# Substitutions in a minibinder against an SRPBCC family protein

The target was an SRPBCC family protein from Actinomycetes.

Target sequence: MAVTRRVMRGVTPEAVFDVLRDGRTYADWVVGTRAIRVVEAGWPEPGTALHYTIGYGLLRKDDETRATAYEPGRRLEMEAKAWPAGSARIELRAEPVQDGTLVSIEEHPVRGFGALVHNPVLDLSIKIRNLETLRRLERQALRRA

Starting binder sequence: DLLEALLKSLNGPNGPEVFAYFLTNIMMVIEDYRDDGGDFEELFEIIIRAFEEMEEEEEEEEQ

Predicted starting complex, target first:
């Protein structure tokens, strides 16, 4: 499990969630996302999904994430499918703080990744990716402020 | 310490798989910086911050 945090100065929780609500932006701020193929109607209401392509160089993978909980301005939880068997639970939270908004990503690999759960090498790489993802999310939120 | 935990993980039974996932995540970050014309000094700061957070978590687990 990896948890990453960033204080986004000058950004409101509403601005963050305006970005999260716009499924087409995920290719612009989620590291590794090369394309958004489908945004299901009603995203991110629970049960709706984003279908995307992730990868680098010539390595590409079509994948999806499905919203499982949504509290506007506060919390979005998703489950992403991982091949060949398994998933990860991803939770984004936004909390107002004195100078802006504290945004966090919690990413927890679940079934299919059993031997990798609590692996510090994997956790480190996830933290690096998600810290950069949060920096990009901040940029998107500032553009809407 | 964090370095010993990382080396133990890589020498474990799933070392090659763990390394492959690590490399995939890192390469996605690097490619995004290259494609966006990003400042690699900022990337270096992100990497350092990730190590600091891991060290903080490791210390908390040890009490």
């Amino acid at each position: 499990m990896a948890v990453t945090r960033r204080v986004m100065r000058g950004v409101t929780p509403e601005a963050v969630f305006d970005v999260l609500r716009d499924g087409r932006t995920y290719a612009d701020w989620v590291v590794g996302t090369r394309a958004i193929r489908v945004v299901e109607a009603g995203w991110p209401e629970p049960g709706t999904a984003l279908h995307y392509t992730i990868g680098y160089g010539l390595l590409r993978k079509d994948d999806e994430t499905r919203a499982t909980a949504y509290e506007p301005g506060r919390r979005l939880e998703m489950e992403a499918k991982a091949w060949p068997a398994g998933s990860a639970r991803i939770e984004l939270r936004a909390e107002p703080v004195q100078d802006g908004t504290l945004v966090s990503i919690e990413e927890h690999p679940v079934r299919g990744f059993g031997a990798l759960v609590h692996n510090p090498v994997l956790d480190l790489s996830i933290k690096i990716r998600n810290l950069e993802t949060l920096r990009r999310l901040e940029r998107q939120a500032l553009r809407r402020a | 310490d964090l370095l010993e935990a990382l080396l133990k993980s890589l020498n474990g039974p799933n070392g090659p798989e763990v390394f492959a996932y690590f490399l995939t995540n890192i390469m996605m970050v690097i490619e995004d910086y290259r494609d966006d014309g990003g400042d690699f000094e900022e990337l270096f700061e992100i990497i350092i911050r990730a190590f600091e957070e891991m060290e903080e978590e490791e210390e908390e687990e040890e009490q």

All structures and outcomes described here were predicted computationally, and none was tested by experiment.

1. With Val18 to Ile in helix 2, the binder was predicted to bind the target about as tightly as the starting design. Valine had packed against target Leu116, Asn119 and Val121, and isoleucine kept only Asn119 and Val121. Elsewhere, binder Asp32 gained a backbone hydrogen bond to target Arg136. The extra methyl group seemed to offer nothing, and the starting sequence remained the working design.

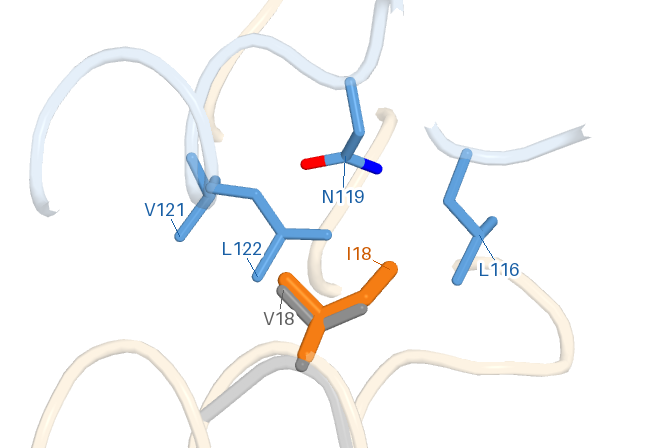
Binder Val18 to Ile, with the old side chain in gray, the new one in orange, and target Leu116, Asn119, Val121 and Leu122 in blue. In every panel, a dashed line is a polar contact in that particular model; the text goes by what most predictions agree on, which may be fewer bonds.

2. Met28 to Thr together with Arg49 to Ile was predicted to be a large setback. Methionine had reached from helix 2 to target Gly32, Ile54, Gly55 and Tyr56, whereas the shorter threonine missed Ile54 and Gly55. Binder position 49, in helix 3, still lay against target Leu131, but helix 1 lost packing on target Pro120 and Val121. An underfilled site at binder position 28 was a plausible cause, although neither substitution was tested alone. Both were discarded.

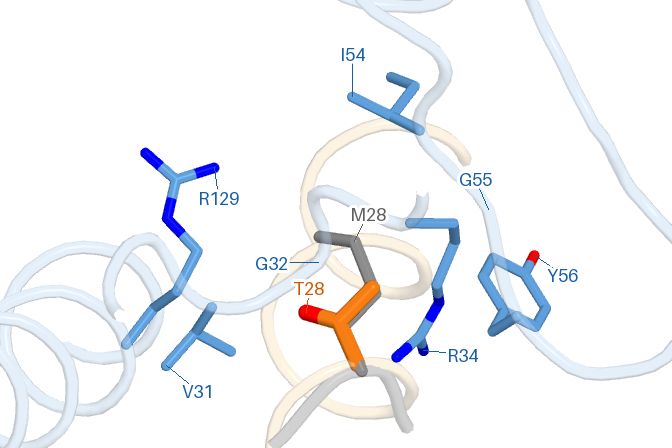
Binder Met28 to Thr beside target Gly32, Ile54, Gly55 and Tyr56.

3. Applied to the working design, Tyr21 to Phe and Met27 to Val, both in helix 2, disfavored binding in the prediction. Without its hydroxyl, the ring stayed on target Leu122 but exchanged target Phe113 and Leu116 for Pro84. Valine, like methionine, touched target Tyr56. A new salt bridge from binder Asp36 to target Arg139 apparently did not compensate. The loss could not be assigned to either substitution, and the mutant was set aside.

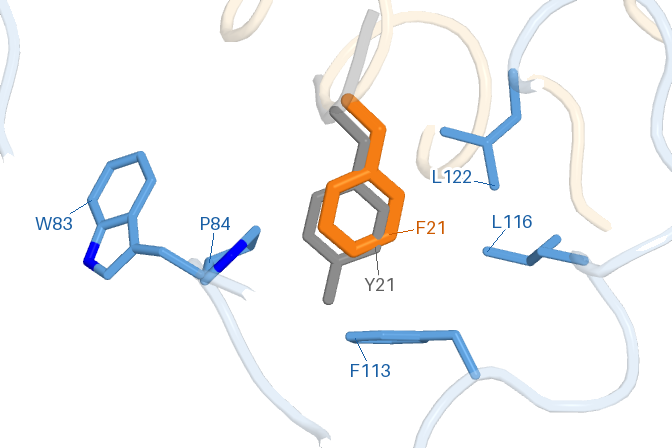
Binder Tyr21 to Phe among target Pro84, Phe113, Leu116 and Leu122.

4. Following Asn25 to Thr and Asp32 to Glu in helix 2, the target was expected to be bound about as well as by the working design. Threonine kept asparagine's packing against target Ser125 and Arg129 but not its hydrogen bonds to them. Aspartate had engaged target Val31, the Gly32 backbone and Arg34, while the longer glutamate formed a salt bridge with target Arg136 instead. One charge pair may have stood in for the other. The working design was unchanged.

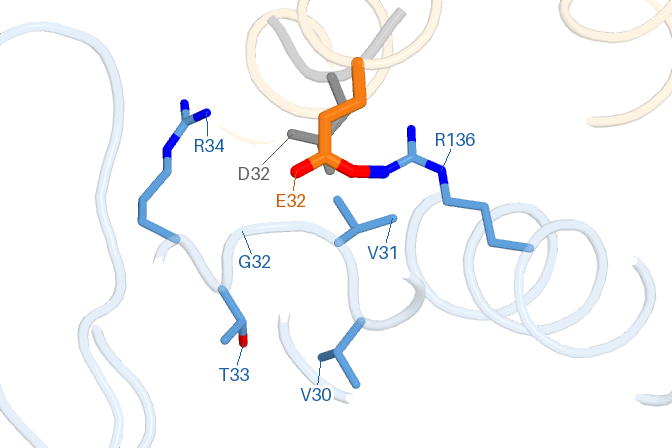
Binder Asp32 to Glu with target Val31, Gly32, Arg34 and Arg136.

5. The Gly38 to Glu mutant was predicted to be a stronger binder than the working design. Glycine, in the loop between helices 2 and 3, had made no lasting contact with the target. Glutamate formed salt bridges with Arg135, Arg136 and Arg139 on a target helix. Because this was the only substitution, the gain could reasonably be traced to placing a carboxylate beside that positive cluster. The mutant became the working design.

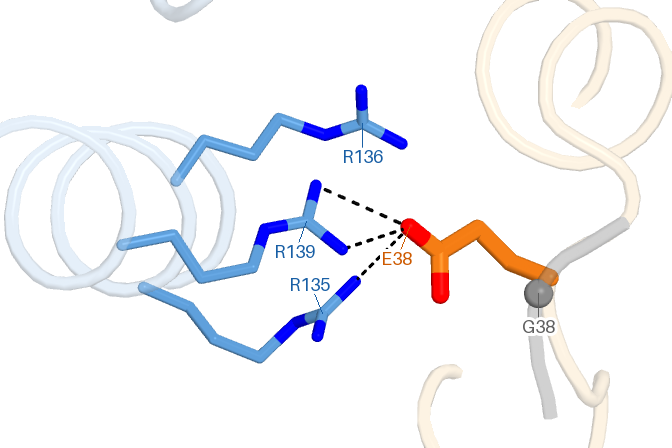
Binder Gly38 to Glu with target Arg135, Arg136 and Arg139.

6. With Asn14 to Gly, Phe22 to Ala, Asp32 to Asn and Ala50 to Leu, the binder was predicted to bind far less tightly. Loop position 14 made no steady contact before or after. Binder Phe22 had covered target Val121, Leu124 and Ser125, a surface that alanine only grazed. Neutral Asn32 gave up the bonds to target Gly32 and Arg34 and rested on target Arg136, while Leu50 in helix 3 traded target Lys127 for Leu124. Helix 1 also lost packing. Reduced nonpolar burial and lost charge may both have contributed, and nothing was retained.

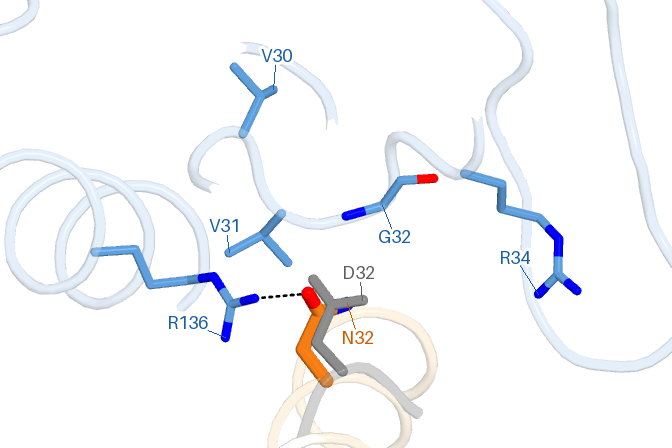
Binder Asp32 to Asn near target Val31, Gly32, Arg34 and Arg136.

7. Ser9 to Ala in helix 1 was, by prediction, likely a wash. Removing the hydroxyl eliminated a hydrogen bond to target Asn119, while packing against target Pro120 persisted. That bond probably contributed little, as is common when water can satisfy the same groups. The working design kept serine.

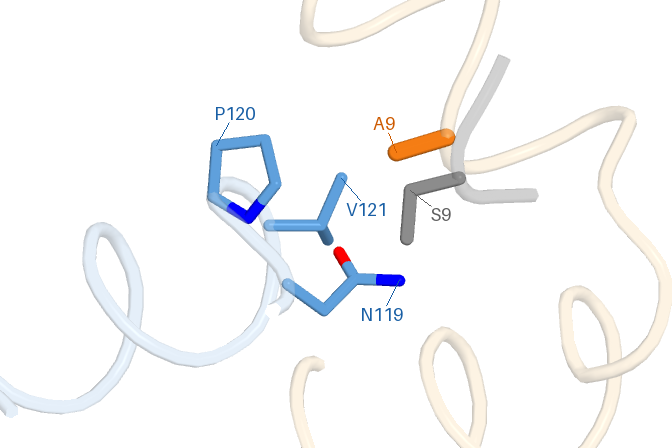
Binder Ser9 to Ala beside target Asn119, Pro120 and Val121.

8. Applied together, Ala20 to Asp, Tyr21 to Phe, Asn25 to Thr and Glu42 to Ile favored predicted binding. Binder Asp20 brushed target Pro84. Binder Phe21 kept target Pro84 and Leu122 and exchanged Phe113 and Ile126 for Trp83 and Ser125. Binder Thr25 lost the hydrogen bond to target Ser125 but added packing on target Arg129. In helix 3, Ile42 lay against target Arg135, which glutamate had scarcely reached. The new packing may have outweighed the contacts lost by binder Phe22, but no substitution could be credited alone, and Phe21 and Thr25 had already appeared in a worse and a neutral mutant, respectively. All four were carried forward.

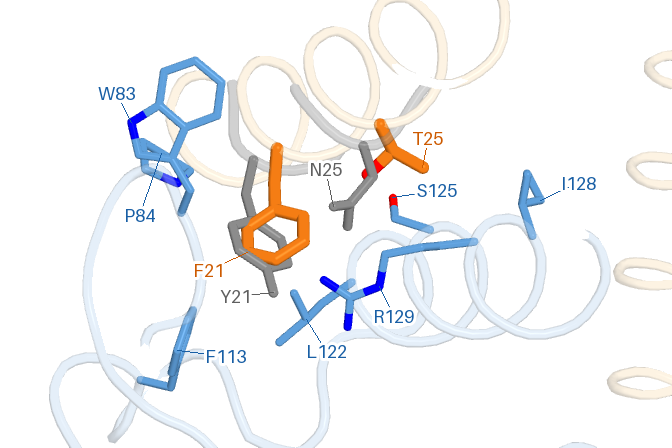
Binder Tyr21 to Phe and Asn25 to Thr with target Trp83, Pro84, Leu122, Ser125 and Arg129.

9. Following Val29 to Ala in helix 2 and Phe51 to Tyr in helix 3, the target was expected to be bound better than by the working design. Valine had only skimmed target Val31 and Glu132, and alanine skimmed Val31 alone. Either ring at binder position 51 made marginal contact with target Leu124. Binder Tyr33 gained a hydrogen bond to target Arg135, but contacts at the substituted positions did not explain the improvement. Both substitutions entered the working design.

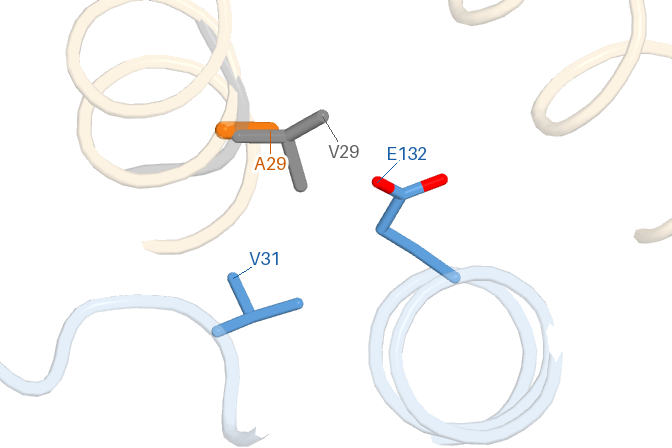
Binder Val29 to Ala with target Val31 and Glu132.

10. The mutant combining Tyr33 to Arg and Ile42 to Trp was predicted to be a far weaker binder than the working design. Tyrosine, in helix 2, had hydrogen-bonded to target Glu132 and Arg135. Arginine paired with the former but brought like charge close to the latter. Tryptophan lost isoleucine's packing on target Arg135, and binder Asp35, Asp36 and Glu38 lost salt bridges to target Arg34, Arg136 and Arg135, respectively. Repulsion, added bulk or both may have disturbed this charged network. The mutant was discarded.

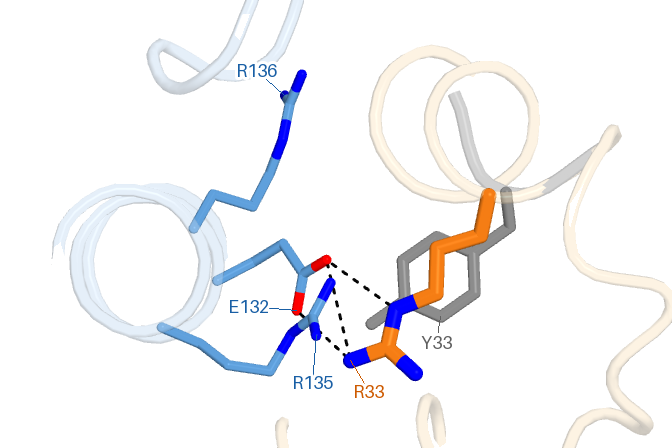
Binder Tyr33 to Arg beside target Glu132, Arg135 and Arg136.

11. With Leu2 to Tyr and Asp36 to Lys, the modelled binder appeared to bind about as tightly as before. In helix 1, tyrosine hydrogen-bonded to the backbone of target Pro120, which leucine had hardly touched. In helix 2, lysine replaced a salt bridge to target Arg136 with a like-charge approach, but reached the backbone of target Asp28. Binder Asp32 took over pairing with target Arg136, which may have cushioned the charge reversal. Neither substitution was kept.

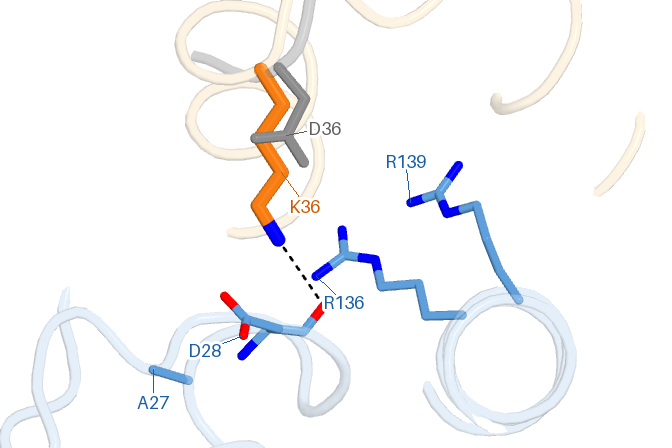
Binder Asp36 to Lys with target Asp28, Arg136 and Arg139.

12. Leu2 to Ile likely made no difference to predicted binding. Leucine's glancing contact with target Pro120 disappeared, and binder Ala5 packed against that proline instead. Together with the preceding mutant, this suggested that binder position 2 was peripheral to the interface. Leucine was retained.

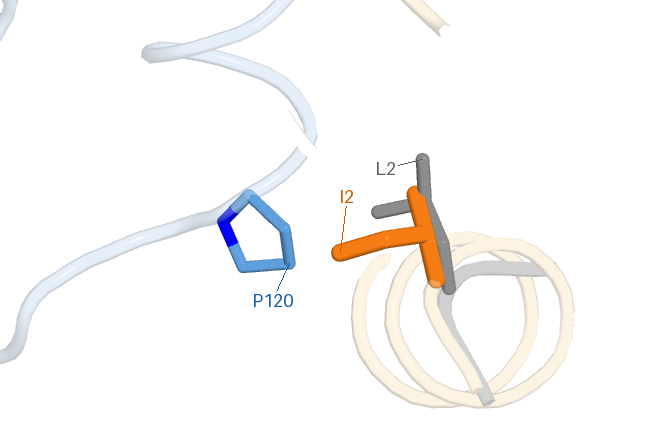
Binder Leu2 to Ile with target Pro120.

13. Applied to the working design, Phe21 to Val and Asp32 to Tyr strongly disfavored computed binding. Phenylalanine had contacted target Trp83, Phe113, Leu122, Ser125 and Ile126, of which the small valine reached only Leu122. Tyrosine preserved the hydrogen bond to the target Gly32 backbone and packed against target Val31 and Arg136, but lacked the salt bridge to target Arg34. Emptying the aromatic site and removing the charge were both plausible causes, and the mutant was dropped.

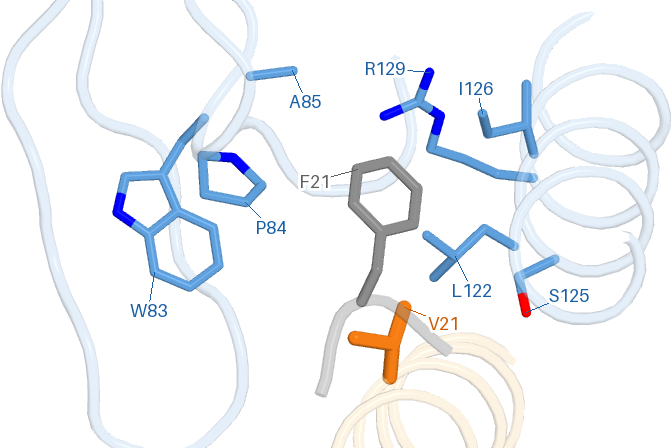
Binder Phe21 to Val among target Trp83, Leu122, Ser125 and Ile126.

14. The Ile42 to Arg mutant was essentially no different from the working design in predicted binding. Arginine still packed against target Arg135 despite their like charges. Binder Tyr33 lost its hydrogen bond to that residue, while binder Asp36 gained a salt bridge to target Arg139. The aliphatic part of arginine may have substituted for isoleucine, with the polar changes roughly cancelling. The working design kept Ile42.

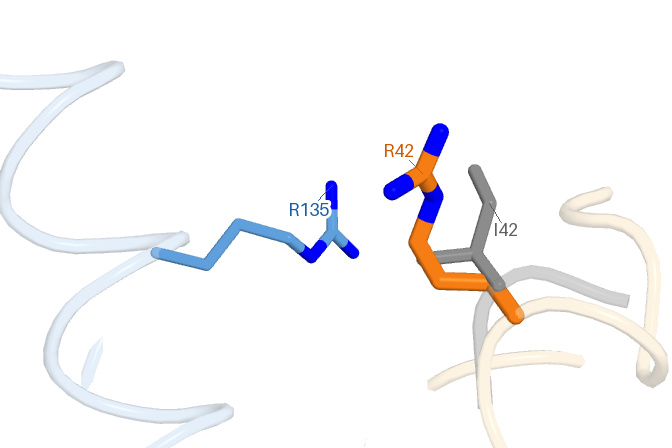
Binder Ile42 to Arg beside target Arg135.

15. Following Glu31 to Arg and Glu38 to Tyr, the target was expected to be bound far worse than by the working design. From helix 2, Glu31 had formed a salt bridge with target Arg34, packed against target Tyr56 and hydrogen-bonded to the target Gly57 backbone. Arginine lost all of this and placed positive charge near target Arg34. Binder Tyr38 made no stable contact where glutamate had engaged target Arg135, Arg136 and Arg139. Losing acidic anchors at both basic sites probably explained the result, though their shares were not separated. Both glutamates were retained.

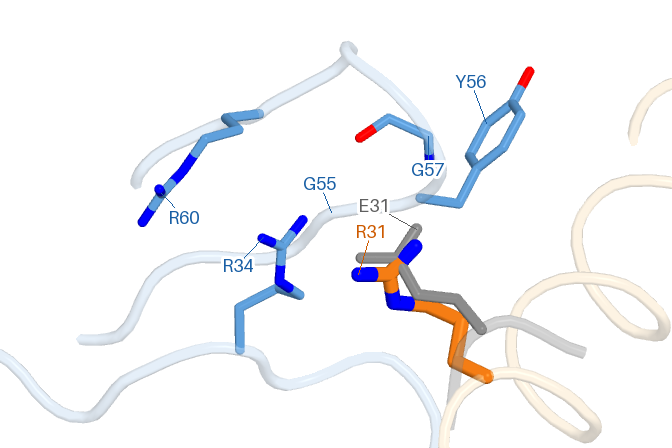
Binder Glu31 to Arg with target Arg34, Tyr56, Gly57 and Arg60.

16. With Leu6 to Tyr, Thr25 to Ile, Met27 to Trp and Met28 to Leu, the binder was predicted to bind much less tightly. In helix 1, Leu6 had packed against target Pro120, Val121 and Leu124, whereas tyrosine merely brushed Val121. Binder Ile25 exchanged target Ser125 for Ile128, and binder Trp27 lost target Tyr56. Binder Leu28 only grazed the site where methionine had met target Gly32, Ile54, Gly55, Tyr56 and Trp83. Side-chain shape therefore seemed to matter beyond hydrophobicity alone. None of the substitutions was adopted.

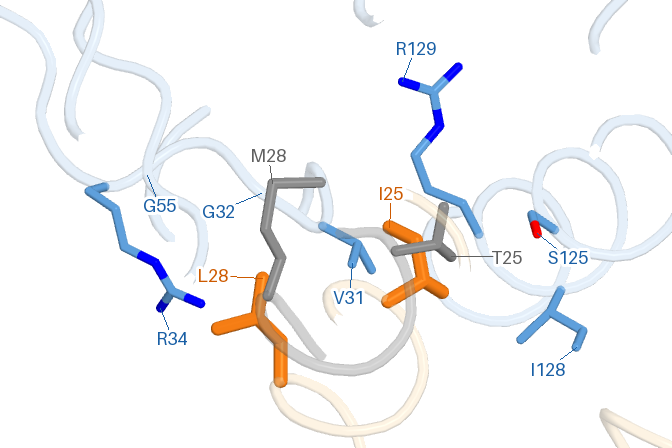
Binder Met28 to Leu and Thr25 to Ile with target Gly32, Gly55, Ser125, Ile128 and Arg129.

17. The combination of Met28 to Phe, Ala29 to Leu, Arg49 to Gln and Ala50 to Gly was predicted to be a large setback. Binder Phe28 gained target Val31 but lost target Ile54 and Trp83. Binder Leu29 packed against target Val31 and Glu132, and binder Gln49 kept target Leu131. Glycine gave up alanine's packing on target Lys127 and Ile128 and may also have destabilized helix 3. A rigid ring in place of flexible methionine was another possible cause. The working design was unchanged.

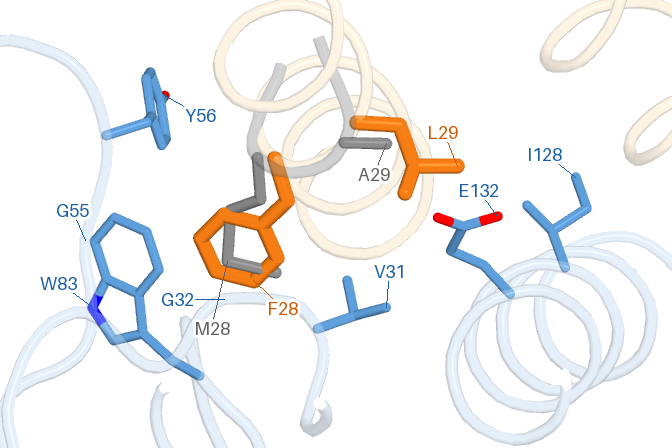
Binder Met28 to Phe and Ala29 to Leu with target Val31, Gly32, Tyr56, Trp83 and Glu132.

The best design overall was mutant 9, which carried Ala20 to Asp, Tyr21 to Phe, Asn25 to Thr, Val29 to Ala, Gly38 to Glu, Glu42 to Ile and Phe51 to Tyr. It was predicted to bind far better than the starting design, and its interface was modelled with confidence.

Final binder sequence: DLLEALLKSLNGPNGPEVFDFFLTTIMMAIEDYRDDGEDFEILFEIIIRAYEEMEEEEEEEEQ

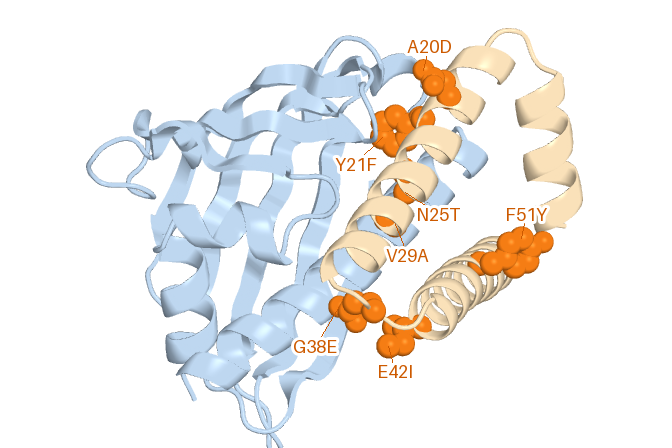
The final complex, with the target in pale blue, the binder in pale orange, and side chains that differ from the start as orange spheres.

The predictions favored acidic binder residues opposite the target's arginines. The clearest case was Glu38 facing target Arg135, Arg136 and Arg139, the only gain isolated by a single substitution. Binder Glu31, Asp32 and Asp35 paired with target Arg34, and binder Tyr33 linked target Glu132 and Arg135. The favored nonpolar contacts were an aromatic ring at binder position 21 against target Trp83, Phe113 and Leu122, and a flexible methionine at binder position 28 against target Ile54, Gly55 and Tyr56. Binder Leu6, Ala50 and Met54 lined the target helix running through Pro120, Leu124 and Ile128. Binder positions 2, 9, 18, 36 and 42 accepted at least some change with little predicted effect.

The predictions disfavored every mutant that replaced binder Met28 or Ala50, shrank Phe21 or Phe22, removed the charge at position 32, or placed arginine at position 31 or 33. Each of these changes came with other substitutions, so the individual costs remained uncertain. On this evidence, the favored binder kept its closely fitting nonpolar side chains and added negative charge where it could reach the target's arginine cluster.